Target, the molecular chaperone DnaJ from Puniceicoccales: MKKSQIFQTKVDEQPDNSLFRFSLGQALHEEGAASESIPHLQHCADSREDWMLPRILLGKALLQAGRPSEAKPILEKALNLAVEQHHDDPAGELRALIADL

Starting binder, a 126-residue nanobody: DVQLVESGGGLVQAGGSLRVSCAASGRTFSIQGMGWFRQAPGKEREFVAAIRWFDGSTYYADSVKGRFTISRDSAKNTVYLQMNSLKPEDTAVYYCAATEWPLLYNELLGDEDLYWGQGTQVTVSS

The site is mostly helical. It offers nonpolar side chains such as F7, L19, W51 and M52, interspersed with polar S23 and Q26 and charged K3, E30 and R48. All three of the nanobody's binding loops (CDRs) reach it. Numbering runs sequentially along each chain and follows no antibody scheme.

All structures and binding outcomes here are computational estimates, and none has been measured. Each candidate is built on the current lead, initially the starting binder.

## Candidate 1: S30D+Q32Y

Both mutations lie in CDR1, where S30 grazes target L53 and Q32 grazes target F22 and L53. In terms of predicted binding, the pair is a step backward from the current lead. No reliable pose emerges, so contacts cannot show whether the added charge or the bulky ring is responsible.

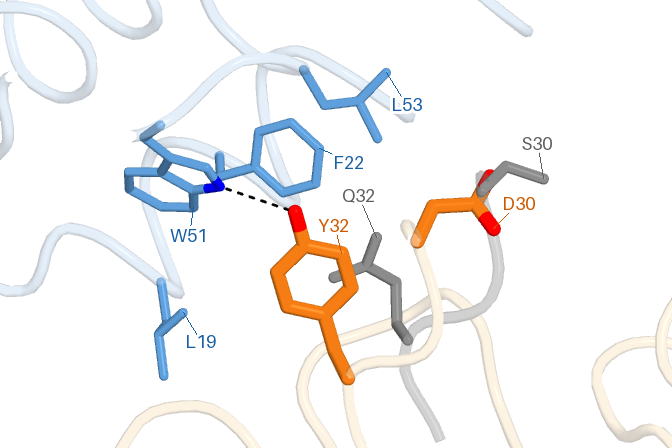
S30D+Q32Y near target L19, F22, W51 and L53, with old side chains gray, new ones orange and target residues blue. Only one of the repeated predictions is pictured each time, with dashes for its possible hydrogen bonds; the text follows the consensus of the predictions, so the two can differ.

## Candidate 2: W101I+L108R

In CDR3, W101 rests against target K3, F7, Q26, A27 and E30, and L108 against target I6 and F7. The mutations leave a weaker predicted binder with no dependable pose. Isoleucine probably cannot cover what the broad indole ring does, and arginine brings charge to a nonpolar patch.

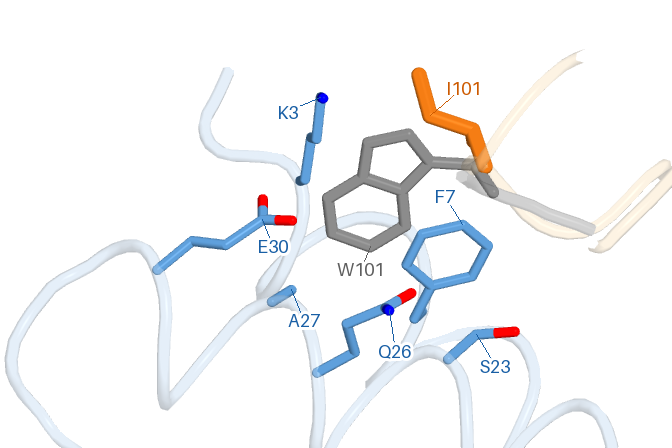
W101I with target K3, F7, S23, Q26, A27 and E30.

## Candidate 3: F29G+L108K

F29 in CDR1 sits against target M52 and P90, while L108 covers target I6 and F7. This pair is annotated as affinity-reducing in the prediction, and its placement is uncertain. Glycine removes the ring and lysine adds charge, so either could cost hydrophobic contact.

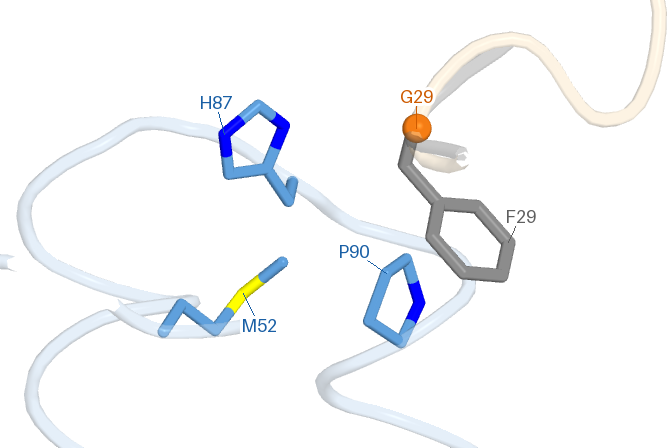
F29G laid onto the lead's pose, near target M52, H87 and P90.

## Candidate 4: W101M+N106Y

W101 spans the target surface around F7 and Q26, whereas N106, also in CDR3, has no lasting partner. The predicted call is reduced binding, without a settled pose. Flexible methionine may be a poor substitute for a flat ring, though the tyrosine could also contribute.

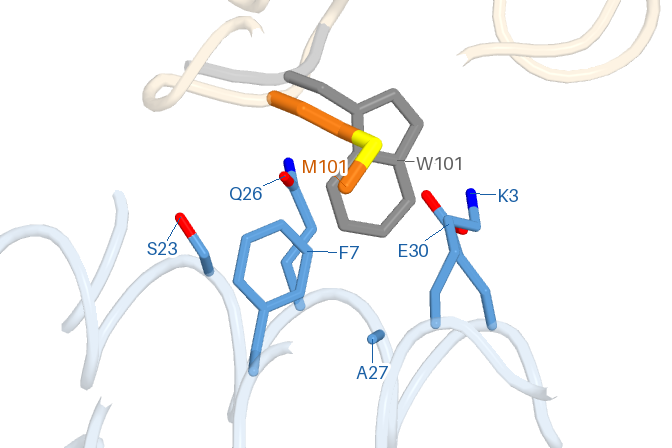
W101M among target K3, F7, Q26, A27 and E30.

## Candidate 5: F29M+P102F

F29 contacts target M52 and P90, and P102 in CDR3 lies against target L19 and S23. Modelled binding falls behind the current lead, and no clear pose is found. Both replacements are hydrophobic, which suggests that shape matters as well as greasiness.

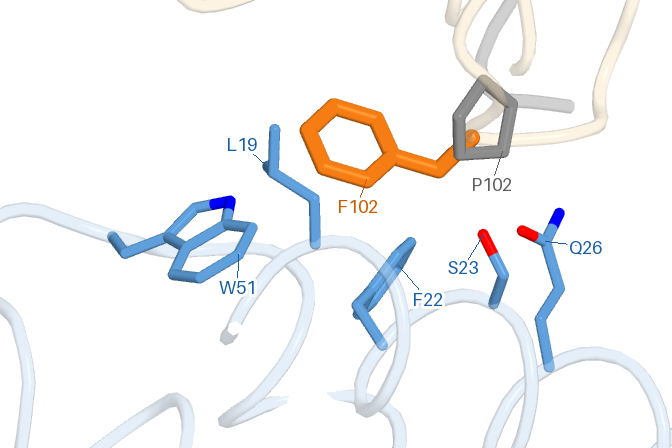
P102F beside target L19, F22, S23, Q26 and W51.

## Candidate 6: D113Q

D113 in CDR3 forms a salt bridge with target K3. The mutation leaves the binder weaker in the prediction and without a trustworthy placement. This change is made alone, and its likeliest cost is the charge pair, which neutral glutamine cannot supply.

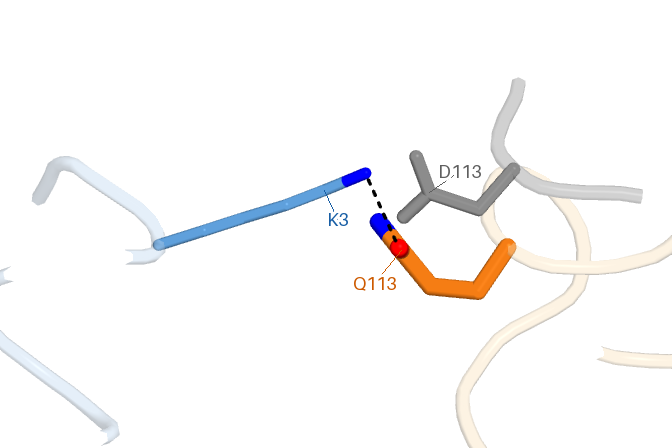
D113Q next to target K3.

## Candidate 7: G26F+E100P

Binder G26 in CDR1 brushes target D89, and E100 in CDR3 has a backbone hydrogen bond with target Q26. The computed annotation is affinity-reducing, with the pose unresolved. Proline restricts the backbone and lacks an amide hydrogen, while replacing glycine removes flexibility, so either loop may be distorted.

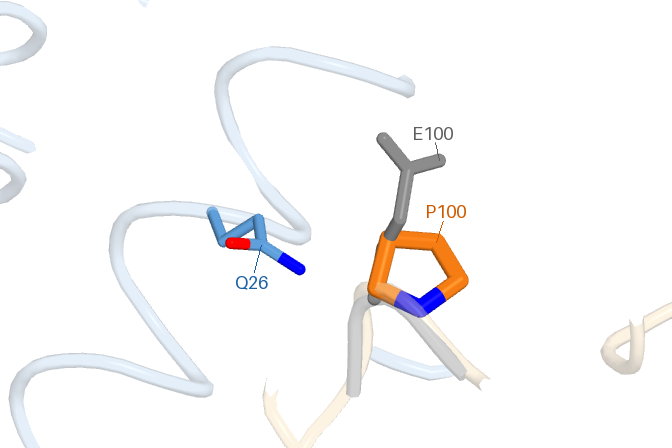
E100P laid onto the lead's pose, beside target Q26.

## Candidate 8: F54S+L108K

F54 in CDR2 nestles against target L19, R48 and W51, and L108 meets target I6 and F7. The prediction calls this a loss of binding and gives no firm pose. Both mutations trade a nonpolar side chain for a polar one, plausibly leaving hydrophobic target surface uncovered.

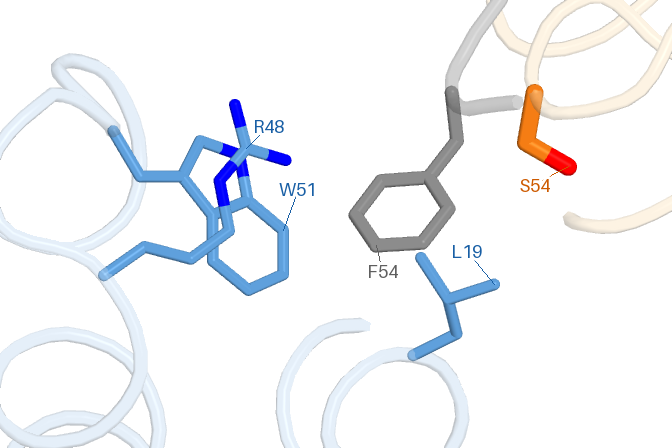
F54S with target L19, R48 and W51.

## Candidate 9: W101Q+D113E

Both original residues engage target K3, D113 by a salt bridge and W101 as part of its broad footprint. In predicted binding, this is a step down from the current lead, with no convincing pose. Glutamate preserves the charge, so suspicion falls on the lost ring, although the longer acid might also fit poorly.

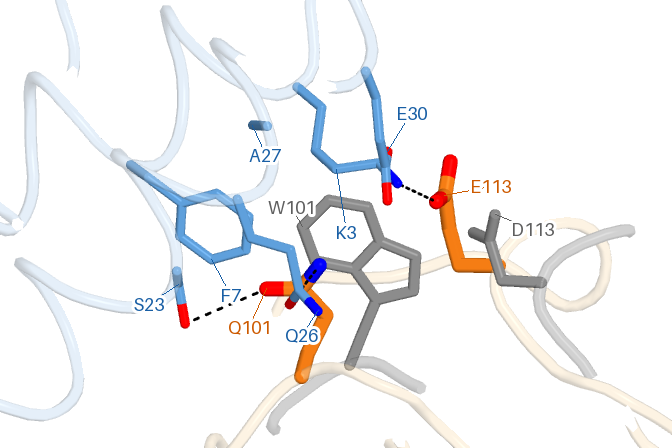
W101Q+D113E near target K3, F7, Q26 and E30.

## Candidate 10: F29L+L104R

F29 lies on target M52 and P90, and L104 in CDR3 on target F7. The result is expected to be a weaker binder, and its position on the target is unclear. Leucine may fill less space than the ring did, or arginine may suit target F7 poorly.

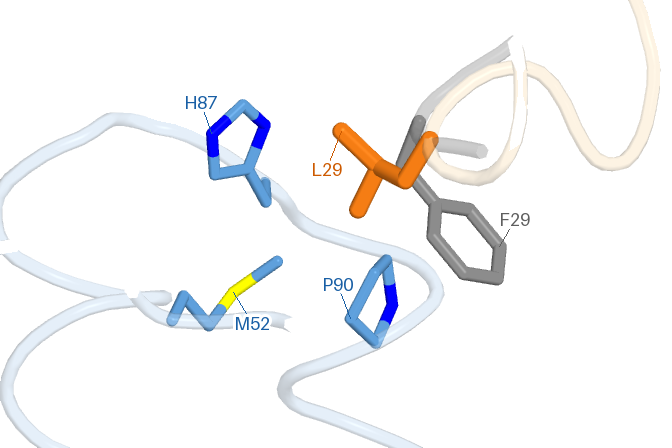
F29L beside target M52, H87 and P90.

## Candidate 11: W101Q+L104A

W101 and L104 share a partner, target F7. The pair is predicted to be affinity-reducing and yields no reliable pose. Shrinking both side chains probably strips nonpolar cover from that aromatic ring.

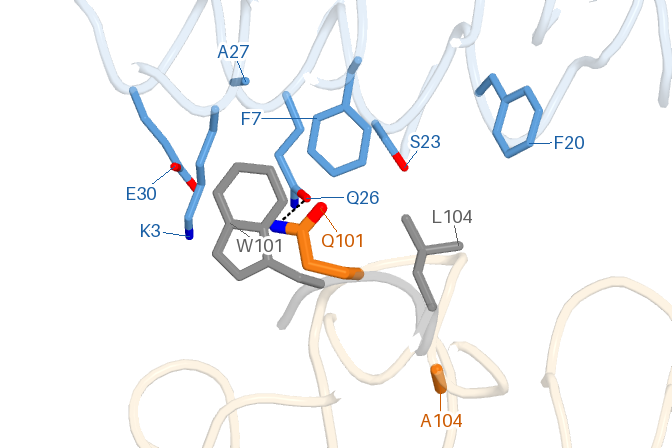
W101Q+L104A with target residues including K3, F7, F20 and Q26.

## Candidate 12: E100D+P102K

E100 makes its backbone hydrogen bond with target Q26, and P102 touches target L19 and S23. The computed call is reduced binding, so the starting binder remains the lead. With no secure pose, the shorter acid and the new positive charge cannot be told apart as causes.

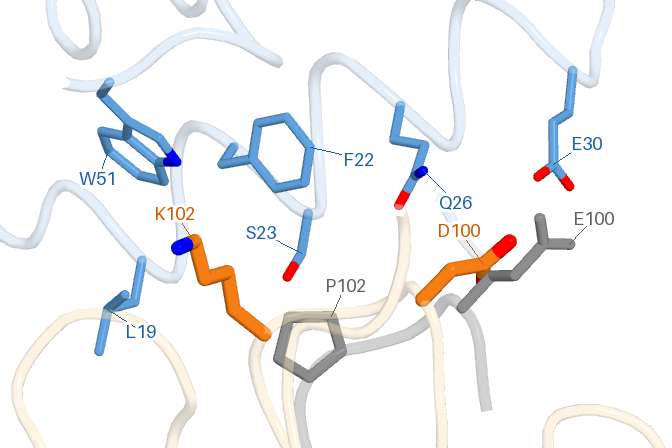
E100D+P102K near target L19, F22, S23, Q26 and E30.

## Candidate 13: Q32M+F54I

Q32 only skims target F22 and L53, while F54 contacts target L19, R48 and W51. In terms of predicted binding, the pair improves on the current lead and is carried forward.

M32 now packs against target F22 and W51, and I54 keeps target R48 and W51. In CDR3, W101 gains contact with target S23, and P102 with target F22. A flexible nonpolar chain at position 32 may fit these aromatics better than glutamine or the earlier tyrosine, but neither mutation is tested alone.

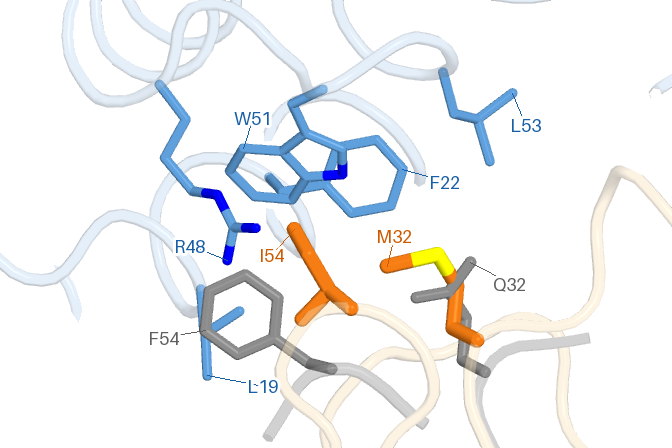
Q32M+F54I with target L19, F22, R48, W51 and L53.

## Candidate 14: F29L+D113S

In the new lead, F29 contacts target M52, L53 and P90, and D113 still pairs with target K3. The mutations leave a much weaker predicted binder that cannot be placed with confidence. Losing the salt bridge fits the D113Q result, and losing the ring may add to the cost.

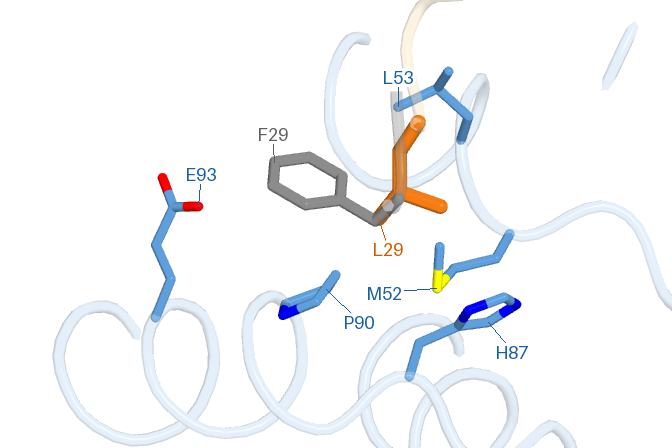
F29L among target M52, L53, H87, P90 and E93.

## Candidate 15: P102E+L103G

In the lead's CDR3, P102 rests on target L19 and F22, and L103 on target F7 and F20. The predicted annotation is strongly affinity-enhancing, and this candidate becomes the lead.

E102 lies against target L19 and F20 and makes a backbone hydrogen bond with target S23. G103 has no persistent contact, but binder L108 now reaches target F20. Removing proline and adding glycine plausibly lets the loop settle differently, repaying the loss of leucine's contacts. The credit belongs to the pair.

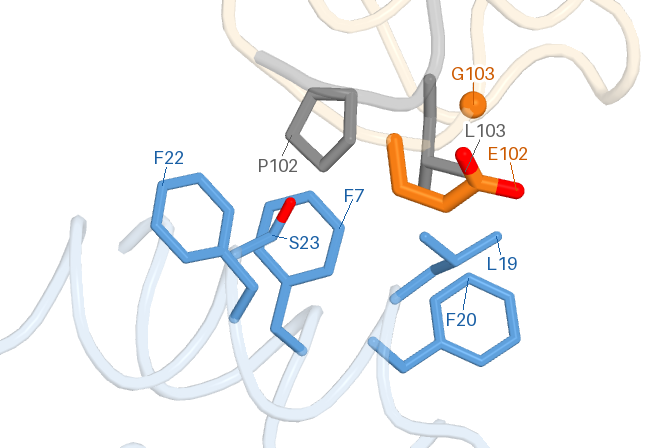
P102E+L103G with target F7, L19, F20, F22 and S23.

## Candidate 16: E100R+N106D

E100 holds target Q26 through a backbone hydrogen bond, and N106 lightly touches target F20. The predicted call is enhanced binding, so both mutations join the lead.

R100 keeps the backbone bond, adds packing and another hydrogen bond with target Q26, and forms a salt bridge with target E30. D106 still only grazes target F20. Elsewhere, binder R27 pairs with target E93, and F29 picks up target L53. Swapping an acid for a base near target E30 is a likely explanation, though it is not isolated.

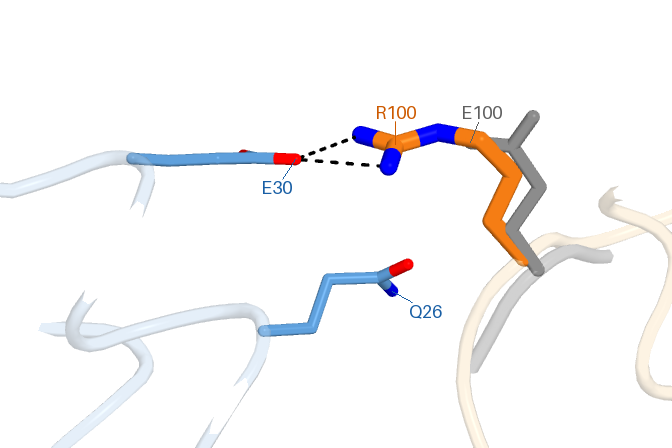
E100R beside target Q26 and E30.

## Candidate 17: R52S

Binder R52 in CDR2 leans on target L19. In modelled binding, R52S is an improvement over the current lead, and it is kept.

S52 hardly reaches target L19, but M32 now packs there. I54 gains a backbone hydrogen bond with target R48, and D106 a salt bridge with target K10. Binder R27 loses its bridge to target E93, and F29 and R100 lose their packing on target L53 and Q26 respectively. Removing a long, positive side chain may let neighboring residues seat better.

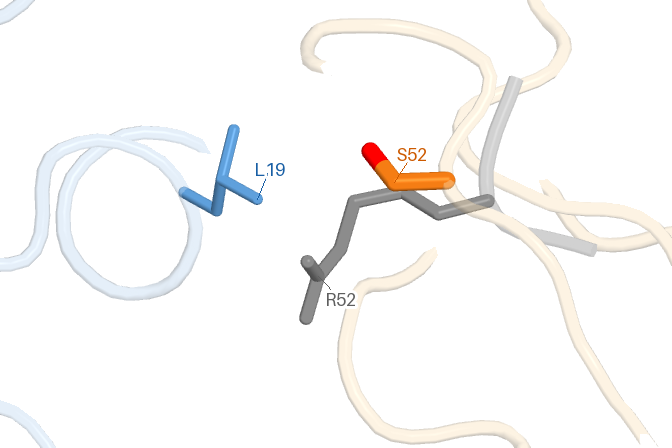
R52S next to target L19.

## Candidate 18: D106A+L108M

D106 pairs with target K10, and L108 contacts target I6, K10 and F20. The mutations leave a binder predicted to be about equally good, and the lead is unchanged.

A106 gives up the salt bridge, while M108 keeps target K10 and F20 and exchanges I6 for F7. The bridge may be worth little, as is common for exposed charge pairs, or methionine may offset its loss.

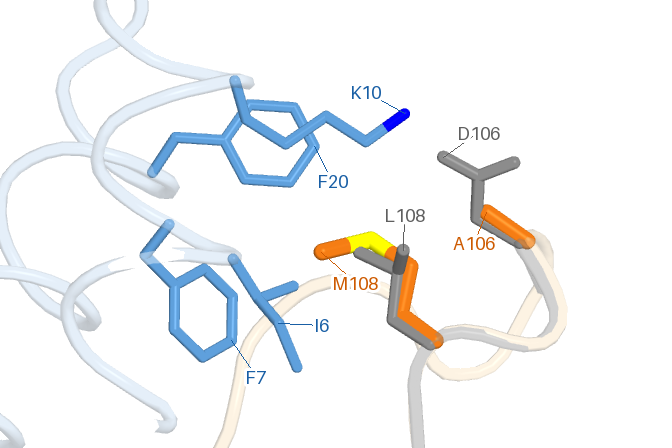
D106A+L108M with target I6, F7, K10 and F20.

## Candidate 19: I54E+E102Q

I54 contacts target L19, R48 and W51, with a backbone hydrogen bond to R48. E102 contacts target L19 and F20, with a backbone hydrogen bond to S23. The computed annotation is strongly affinity-reducing, and the pair is set aside.

E54 still touches target L19 and W51 and forms a salt bridge with R48, but loses the backbone bond. Q102 keeps the contacts of E102. Binder L108 loses target F20, while R27 regains target E93 and D55 meets target L19. These shifts do not readily explain so large a drop. Burying an acid among nonpolar residues may cost more than its salt bridge returns, or the charge at position 102 may matter.

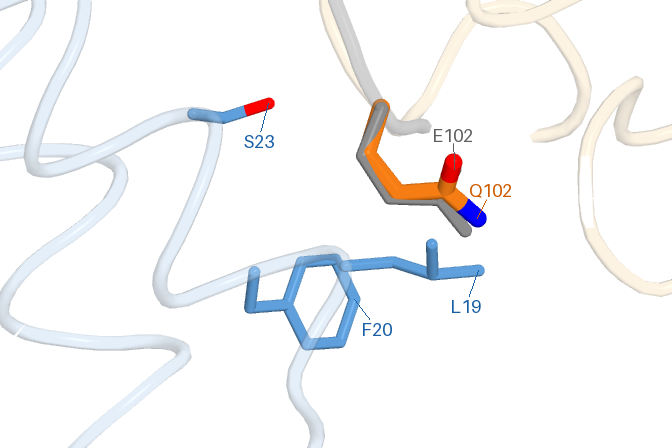
E102Q beside target L19, F20 and S23.

## The resulting design

The best design overall is candidate 17, which carries Q32M+R52S+F54I+E100R+P102E+L103G+N106D. It is predicted to bind far better than the starting binder, with a confidently modelled interface.

Final sequence: DVQLVESGGGLVQAGGSLRVSCAASGRTFSIMGMGWFRQAPGKEREFVAAISWIDGSTYYADSVKGRFTISRDSAKNTVYLQMNSLKPEDTAVYYCAATRWEGLYDELLGDEDLYWGQGTQVTVSS

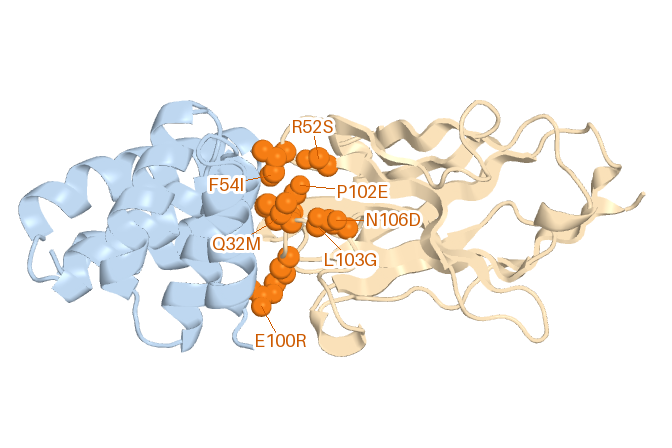
The final complex, with the target pale blue, the binder pale orange and side chains that differ from the start as orange spheres.

## What this target wants

The predictions favor a CDR3 with a broad aromatic, W101, across target F7 and the helix from S23 to E30. They also favor matched charges, with R100 facing target E30 and D113 facing target K3, while the bridge from D106 to target K10 looks less important. E102 and G103 are favored together near target L19, F20 and S23, and position 108 suits a nonpolar chain such as leucine or methionine.

In the other loops, they favor F29 against target M52, H87 and P90, and nonpolar M32 and I54 around target L19, F22 and W51. Small serine is preferred to arginine at binder position 52.

They disfavor replacing the rings at binder positions 29 and 101, neutralizing D113, putting positive charge at 102, 104 or 108, and making position 54 polar, even for a new salt bridge. Only D113Q and R52S are tested singly, so the other preferences are inferred from paired mutations.